Tuning a nanobody against Halococcus thioredoxin

The binder covers the surface around the active-site motif of Halococcus thioredoxin: an exposed tryptophan with aspartates nearby, the glycine and proline that begin a helix, and neighboring loops. All structures and binding changes here come from computation, not experiment.

Target sequence: MSVTLKDFYADWCGPCKTQDPILEEIEADRDGSVEFEKIDVDEDQETANEYQVRSIPTLVVENDDGVVERFIGVTQRDEIESALDEAGA

Starting nanobody: QVQLQESGGGLVQAGGSLRLSCAASGSIGEKYAMTWYRQAPGKQREWVATMFSGGATDYASSVEGRFTLSRDNAKNTVYLQMNSLKPEDTAVYYCNLSDRDGEYWGQGTQVTVSS

Predicted structure:
């Protein structure tokens, strides 16, 4: 099962900077079974529109079957890790 | 450079209300976020709520339904209406503004909720 976490952000988004270290800790603890993608909504509006991202940060956890979970706003490690486990990571 | 001034903190009994203000001055970019954080003694700073330049708002689950953001665009001021306050809401509340040029912090305002 291929698991991806998409992190929708923008350079002007202070709360996105609060989210970043949480994601960095999770990535450091994973064994490469999860692909972490950062999507700059100002540079990639097509992907942001495809996922209907209307506020940031937004995290989308997905696997080969589709979207498993999405989070709006600053989301704590436990919630993110649970979604990754559910997705098959 | 952007400067932020918070006001409206104080002492209130549980169940009461306060309204915090964050006034921004200086040159603010077209896209920005104005955010309230809070920090209780001995705890990490906690995200509370964000208002984006486009008007959208997001809230931490611990305050959703009790806290409401509003904005006065003519004064570049964001308000945080805090209702149904609990002792666990006691903290220093910090205003933050971020745009493409940087991230700016206010000095904080104390909110104390007594039981």

Numbering is sequential along each chain, not an antibody scheme.

At the start, the binder's Lys31 (CDR1), Phe52 (CDR2) and Arg100 (CDR3) surround the target's Trp12. Lys31 also forms a salt bridge with the target's Asp42, and Arg100 with its Asp11 and Asp42. The binder's Ser98 hydrogen-bonds to the backbone of target residues Trp12 and Gly14, while its Thr50 rests on the target's Pro15. From the framework, Tyr37 hydrogen-bonds to the target's Thr18, and Trp47 lies against its Gly73 and Val74.

Each mutant is built on and compared with the best design so far, which I call the reference.

1. Applied to the starting design, Y32F+F52V is predicted to favor binding. Binder position 32 only grazes the target's Trp12, with or without its hydroxyl. Val52 keeps the packing on Trp12 but gives up phenylalanine's contact with the target's Ile56, and the binder's Asp58 gains contact with target Ile72. A smaller side chain may let CDR2 settle differently, though neither substitution can be credited alone. This mutant becomes the reference.

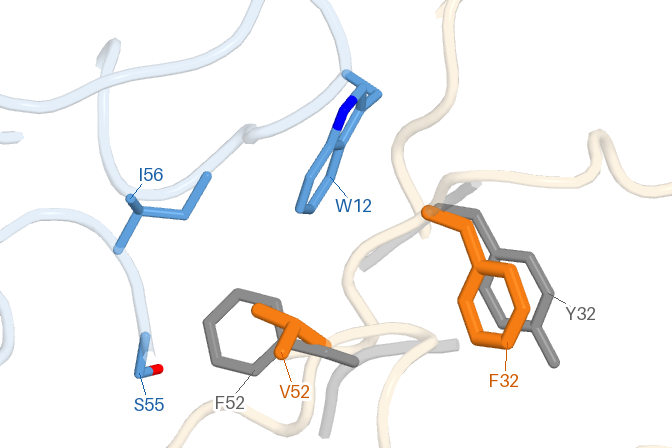
Y32F+F52V near the target's Trp12, Ser55 and Ile56, with old side chains gray, new ones orange and target residues blue. In every panel, a dashed line is a polar contact in that particular model; the text counts only contacts that most of the models share.

2. Think of F32L+A56Y as a large downgrade to predicted binding. The mutant has no reliable pose, so there are no new contacts to read. In the reference, the binder's Ala56 sits against the target's Ser55, where a tyrosine ring may not fit. Losing the aromatic ring at binder position 32 could also matter.

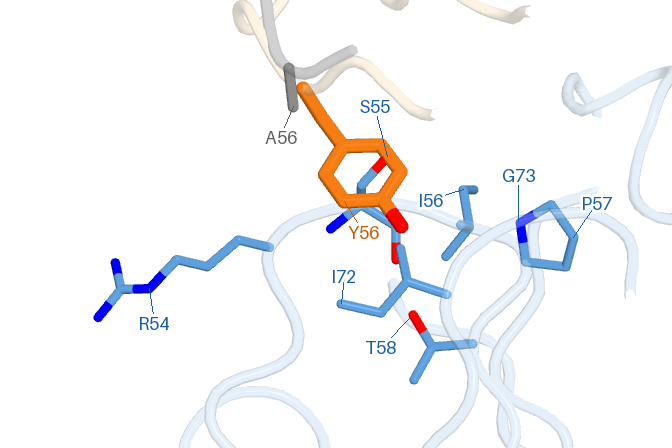
A56Y overlaid on the earlier pose, near target residues Arg54 to Thr58, Ile72 and Gly73.

3. I'd call A56I+S98G a big loser for predicted binding. No trustworthy complex emerges. Isoleucine again adds bulk beside the target's Ser55, while glycine removes the hydroxyl with which the binder's Ser98 can hydrogen-bond to the backbone of target Trp12 and Gly14. Either could be responsible.

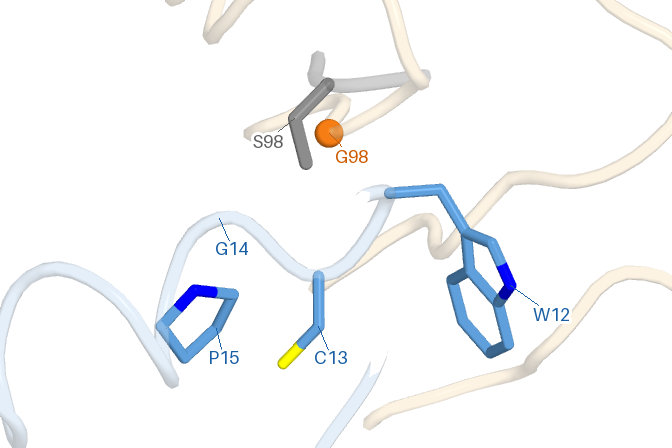
S98G beside the target's Trp12, Cys13, Gly14 and Pro15.

4. It seems from the modelling that F32W+T50E binds less strongly than the reference. The binder's Trp32 still only brushes the target's Trp12. Glu50 trades threonine's packing on target Pro15 for a hydrogen bond to target Ser55. The binder's Asp58 now merely packs on Ser55 instead of hydrogen-bonding to it, and its Ala56 gains contact with target Arg54, but the bond from Tyr37 to target Thr18 disappears. My inference is that the new contacts do not repay the losses.

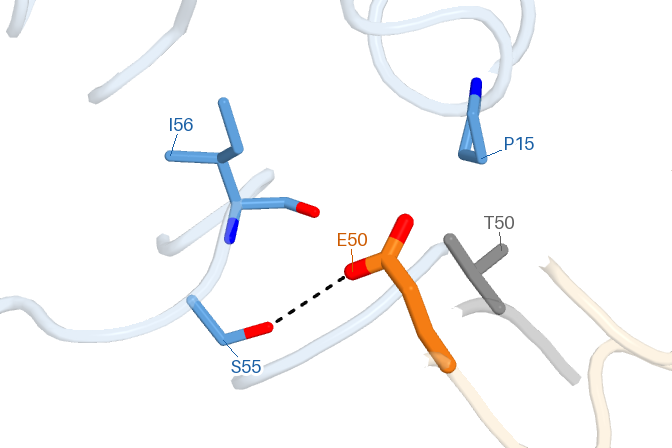
T50E with the target's Pro15, Ser55 and Ile56.

5. Predicted consequence of F32K+E103A: greatly weakened binding. The binder cannot be placed with confidence. Its Phe32 and Glu103 only skim the target's Trp12 and Gly14, respectively, so the contacts do not explain this. Both substitutions shift the charge toward positive, and either might disturb the shape of its loop.

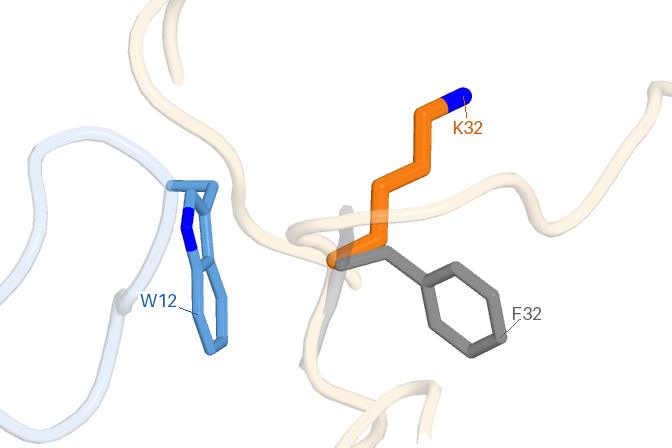
F32K overlaid on the earlier pose, next to the target's Trp12.

6. Relative to the reference, D58S+R100L makes the nanobody a far better binder in the prediction. Ser58 keeps the packing on the target's Ile72 but loses aspartate's hydrogen bond to target Ser55. Leu100 gives up arginine's salt bridges and packs on the target's Asp11 and Trp12. Exposed salt bridges often earn little because water competes for the charges, and an uncharged residue may sit more comfortably against isoleucine. The shares of the gain are unknown, and both substitutions go into the new reference.

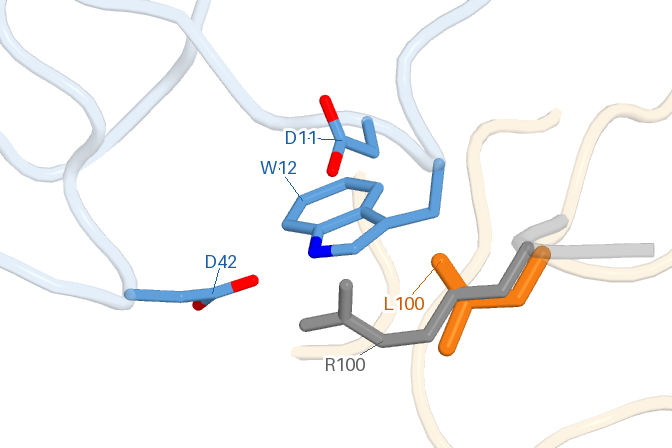
R100L with the target's Asp11, Trp12 and Asp42.

7. Applied to the new reference, S58N+S98A is predicted to strongly disfavor binding. The pose becomes uncertain. Asparagine puts a larger polar group where the binder's Ser58 meets the target's Ile72. Alanine is close to serine in size but has no hydroxyl to offer the backbone of target Trp12 and Gly14, which makes it my first suspect.

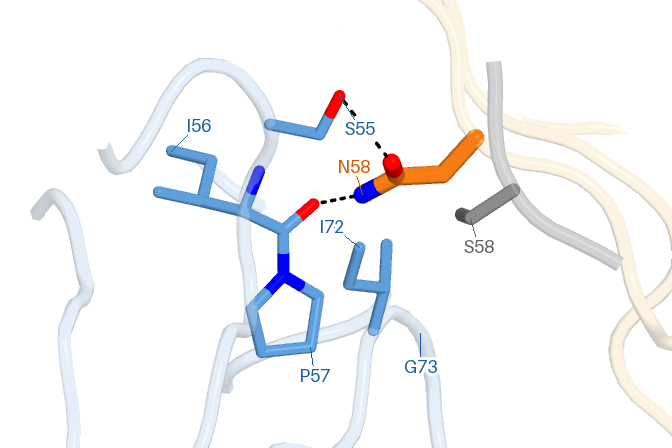
S58N near the target's Ser55, Ile56, Pro57, Ile72 and Gly73.

8. Think of K31L+A33G as a steep downgrade to computed binding. No dependable arrangement is found. Leucine cannot reproduce the salt bridge from the binder's Lys31 to the target's Asp42. Glycine removes the methyl group that the binder's Ala33 rests on target Trp12 and Pro15, and it may also loosen CDR1.

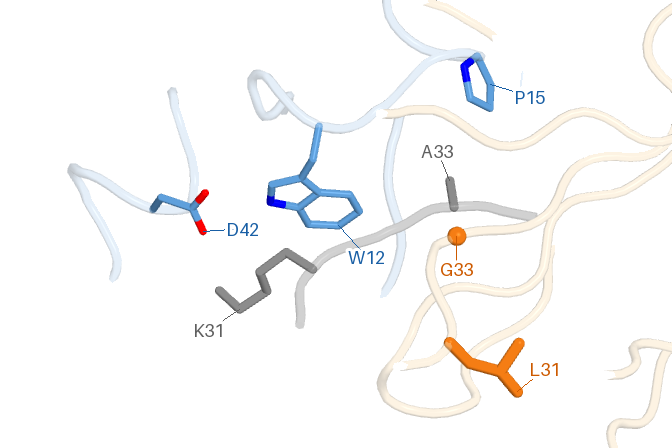
K31L+A33G overlaid on the earlier pose, with the target's Trp12, Pro15 and Asp42.

9. I'd call K31P+F32Y a heavy loser for modelled binding. Its placement is unresolved. Tyrosine at binder position 32 is compatible with the starting complex, so suspicion falls on proline, which restricts the CDR1 backbone and removes the lysine that lies along the target's Trp12 and pairs with its Asp42.

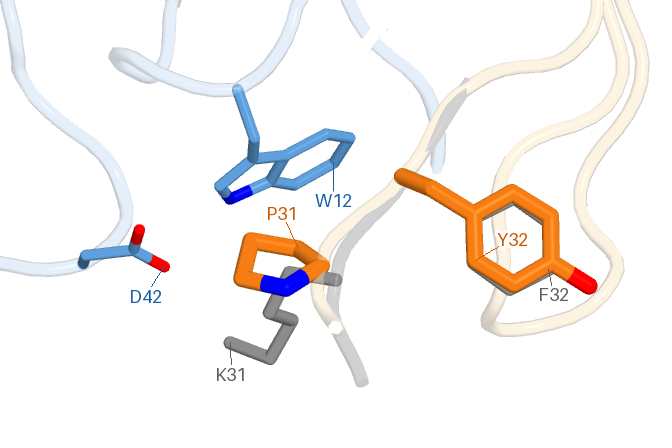
K31P+F32Y overlaid on the earlier pose, with the target's Trp12 and Asp42.

10. It seems that S98K+L100R is predicted to bind far less strongly than the reference. No convincing pose remains. Arginine at binder position 100 is accommodated in the early designs, although restoring it may undo part of the gain from mutant 6. Lysine is the likelier disruption, placing a long, charged chain where the binder's Ser98 sits close to the target backbone.

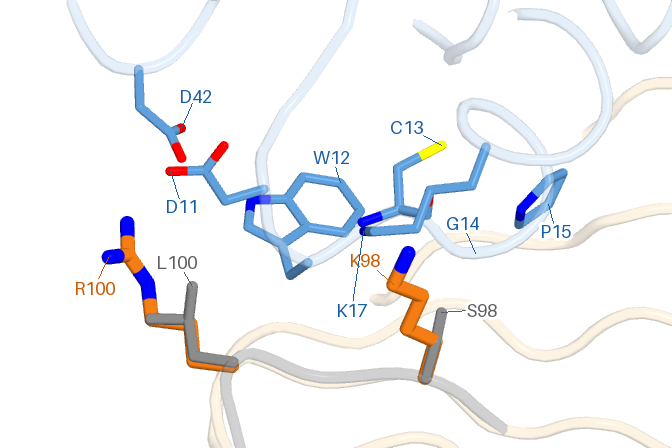
S98K+L100R overlaid on the earlier pose, with target residues Asp11 to Pro15, Lys17 and Asp42.

11. Expected consequence of F32L+T50L: severely weakened binding. There is no credible complex to inspect. Leucine might seem a good partner for the target's Pro15, but it is larger than the binder's Thr50 and branches differently. F32L also appears in mutant 2, so it remains a suspect too.

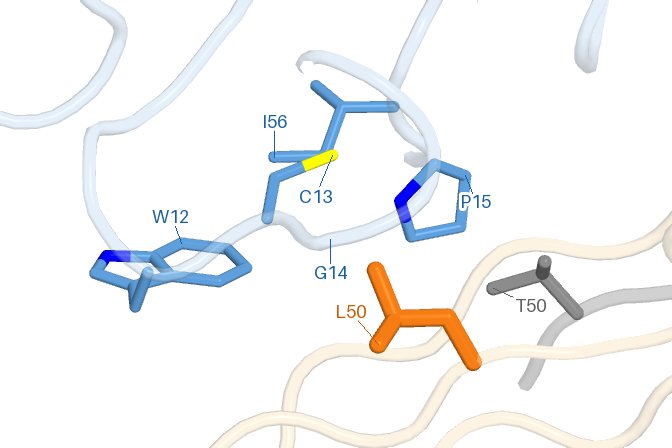
T50L near target residues Trp12 to Pro15 and Ile56.

12. Relative to the reference, A33L+S58K makes the nanobody a much poorer binder in the model. The docking is unreliable. Both substitutions enlarge small binder residues already touching the target, Ala33 at Trp12 and Pro15, and Ser58 at Ile72. Crowding is plausible at either site, and lysine also brings a charge.

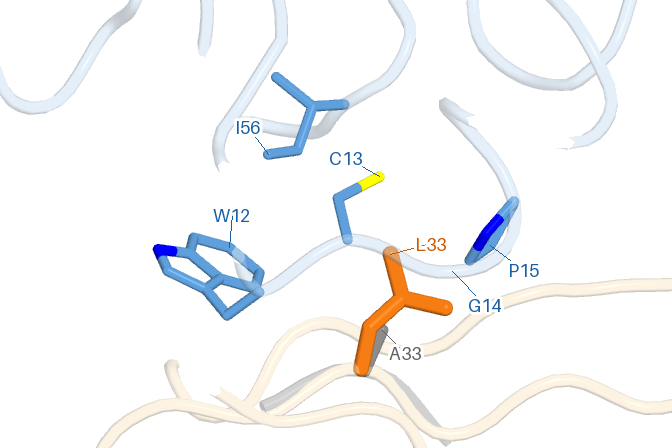
A33L overlaid on the earlier pose, near target residues Trp12 to Pro15 and Ile56.

13. Applied to the reference, D99N+L100A is predicted to be roughly binding-neutral. The binder's Asn99 lightly touches the target's Asp11 as well as the Trp12 that aspartate grazes. Ala100 keeps only a faint contact with Trp12, and the binder's Ala33 loses its packing on target Pro15. Unless Asn99 compensates, leucine's packing is apparently not essential, so mutant 6 may owe more to shedding arginine or to D58S. The reference stays.

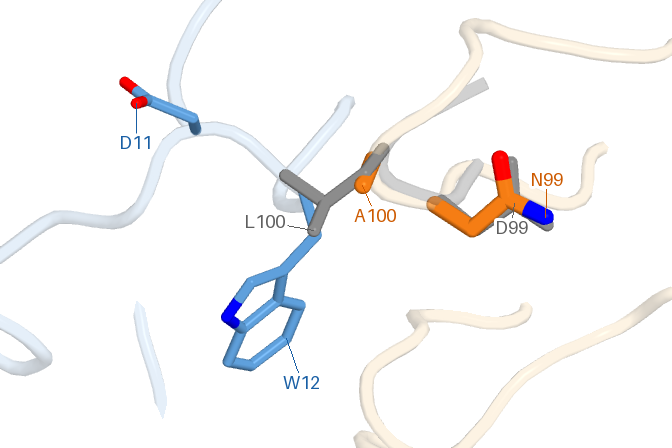
D99N+L100A beside the target's Asp11 and Trp12.

14. Think of V52P+L100R as a major downgrade to predicted binding. Here the pose shifts. The binder's Pro52 has no lasting target contact, whereas valine packs on Trp12, and its Arg100 only skims the target's Trp12 and Asp42 without regaining the salt bridges. The binder's Ala33 and Ala56 also come away from target Pro15 and Ser55, respectively. Proline may distort CDR2, though arginine could contribute.

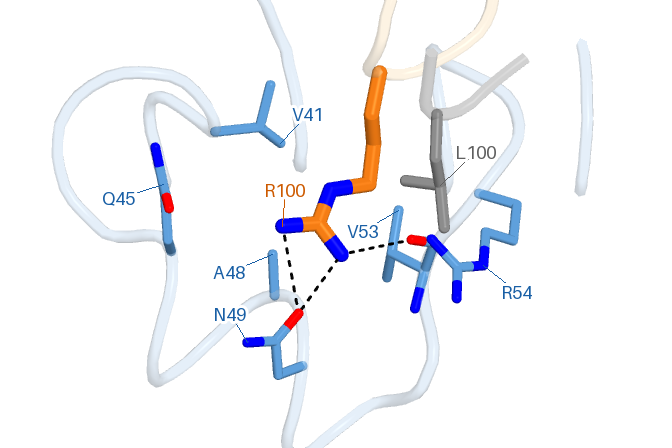
L100R with the old binder overlaid on the new pose, near the target's Val41, Gln45, Ala48, Asn49, Val53 and Arg54.

15. I'd call T35Y+T50Y a substantial loser for expected binding. The model settles on no clear pose. The binder's Thr35 just reaches the target's Pro15 and its Thr50 packs against it, so putting aromatic rings at both positions probably overfills the space around that proline.

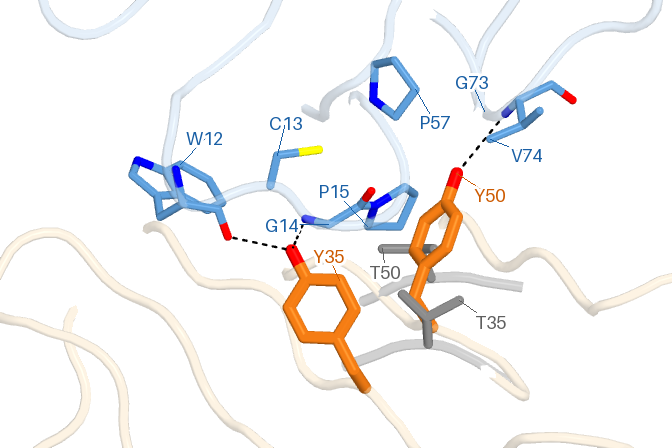
T35Y+T50Y near target residues Trp12 to Pro15, Pro57, Gly73 and Val74.

16. It seems that A33I+S98F binds far less strongly than the reference, going by the prediction. The complex is poorly defined. Both substitutions add bulk against the target's Trp12 to Pro15 stretch, and phenylalanine cannot replace serine's hydrogen bonding. Extra hydrophobic surface is unlikely to help if it holds the partners apart.

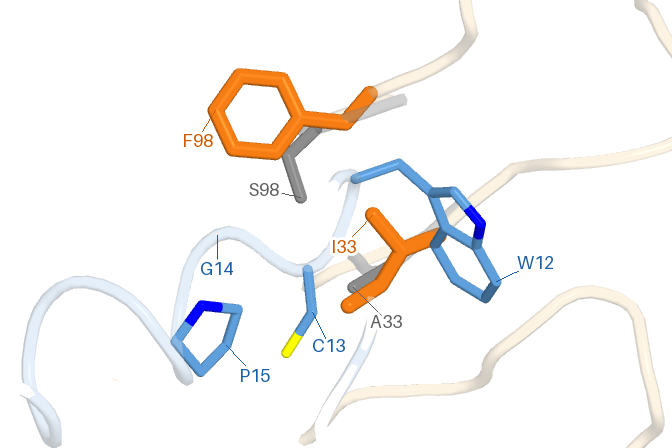
A33I+S98F beside the target's Trp12, Cys13, Gly14 and Pro15.

17. Computed consequence of V52Y+S58D: sharply weakened binding. No firm placement results. The mutant returns an aromatic ring beside the target's Trp12 and a charge beside its Ile72. Yet the starting binder docks with Phe52 and Asp58, so those features alone do not explain the result. Tyrosine's hydroxyl, or the changed context, may matter.

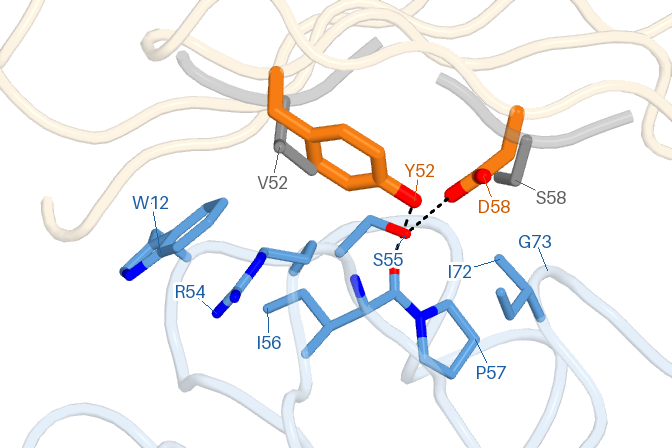
V52Y+S58D near the target's Trp12, Arg54 to Pro57, Ile72 and Gly73.

18. Relative to the reference, S58N+D101Y makes the nanobody a poorer binder by prediction. The binder's Asn58 keeps contact with the target's Ile72, adds packing on Gly73, and hydrogen-bonds to Ser55 and the Ile56 backbone. Binder position 101 makes no persistent contact before or after, while Ala33 loses its packing on target Pro15. That loss may outweigh the added bonds. Since Asn58 permits a defined complex here, S98A looks more responsible for mutant 7.

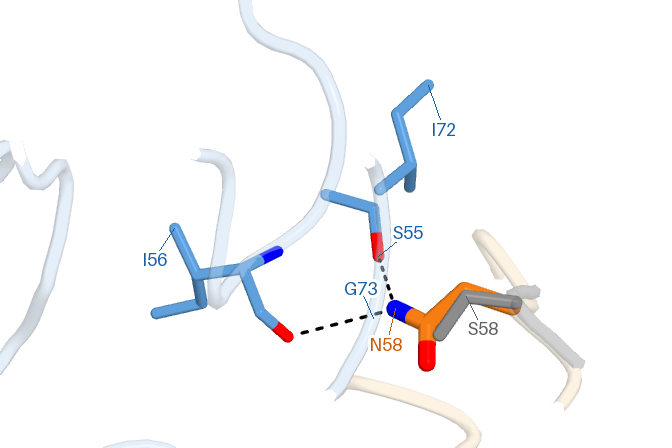
S58N with the target's Ser55, Ile56, Ile72 and Gly73.

19. Applied to the reference, T50D+S98G is predicted to disfavor binding heavily. The binding mode cannot be pinned down. Aspartate puts a charge against the nonpolar ring of the target's Pro15, and glycine again removes the hydroxyl facing the backbone of target Trp12 and Gly14.

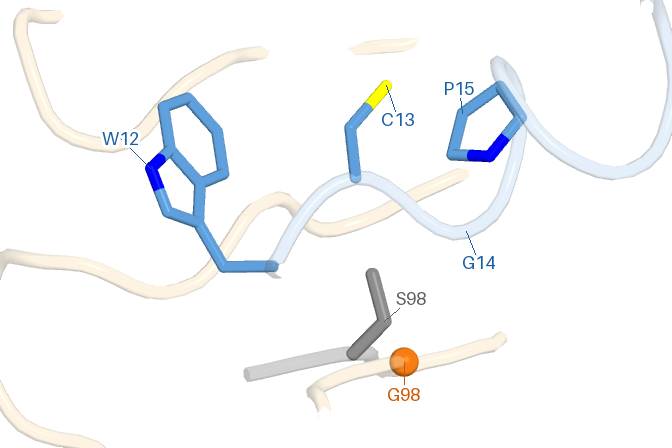
S98G overlaid on the earlier pose, beside target residues Trp12 to Pro15.

The best design overall is mutant 6, carrying Y32F+F52V+D58S+R100L. It has a confidently modelled interface and is predicted to bind far better than the starting nanobody.

Final sequence: QVQLQESGGGLVQAGGSLRLSCAASGSIGEKFAMTWYRQAPGKQREWVATMVSGGATSYASSVEGRFTLSRDNAKNTVYLQMNSLKPEDTAVYYCNLSDLDGEYWGQGTQVTVSS

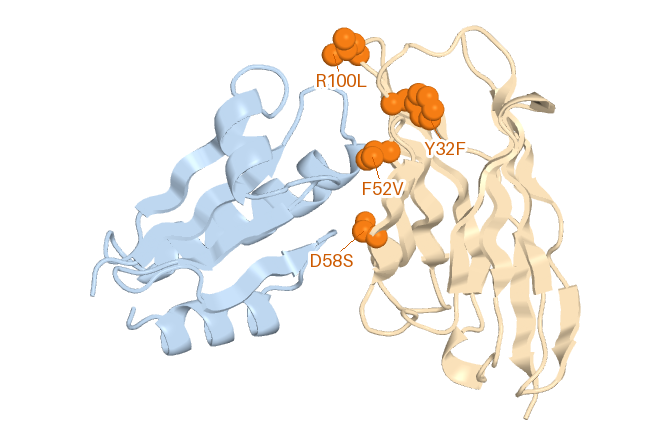
The final complex, with the target pale blue, the binder pale orange and side chains that differ from the start as orange spheres.

So what does this target want? The predictions favor a close fit of mostly compact side chains around its Trp12 to Pro15 stretch. On the binder, that means Ser98 for backbone hydrogen bonding, Ala33 against Trp12 and Pro15, Thr50 against Pro15, and Lys31 lying along Trp12 while pairing with Asp42. Every mutant altering one of these binder positions fares worse, though always with another substitution present. Framework residues Tyr37 and Trp47, never varied, extend the interface to the target's Thr18, Gly73 and Val74.

Elsewhere on the binder, the predictions favor phenylalanine at 32, valine at 52 against the target's Trp12, alanine at 56 beside its Ser55, and a small, uncharged serine at 58 against its Ile72. Position 100 does well with nonpolar leucine, or with alanine alongside Asn99. They argue against bulk at 33, 50, 56 and 98, an acid at 50, proline at 31 or 52, and giving up the hydroxyl at 98. An added hydrogen bond or salt bridge is no guarantee of better predicted binding, especially if packing on the target's Pro15 is lost along the way.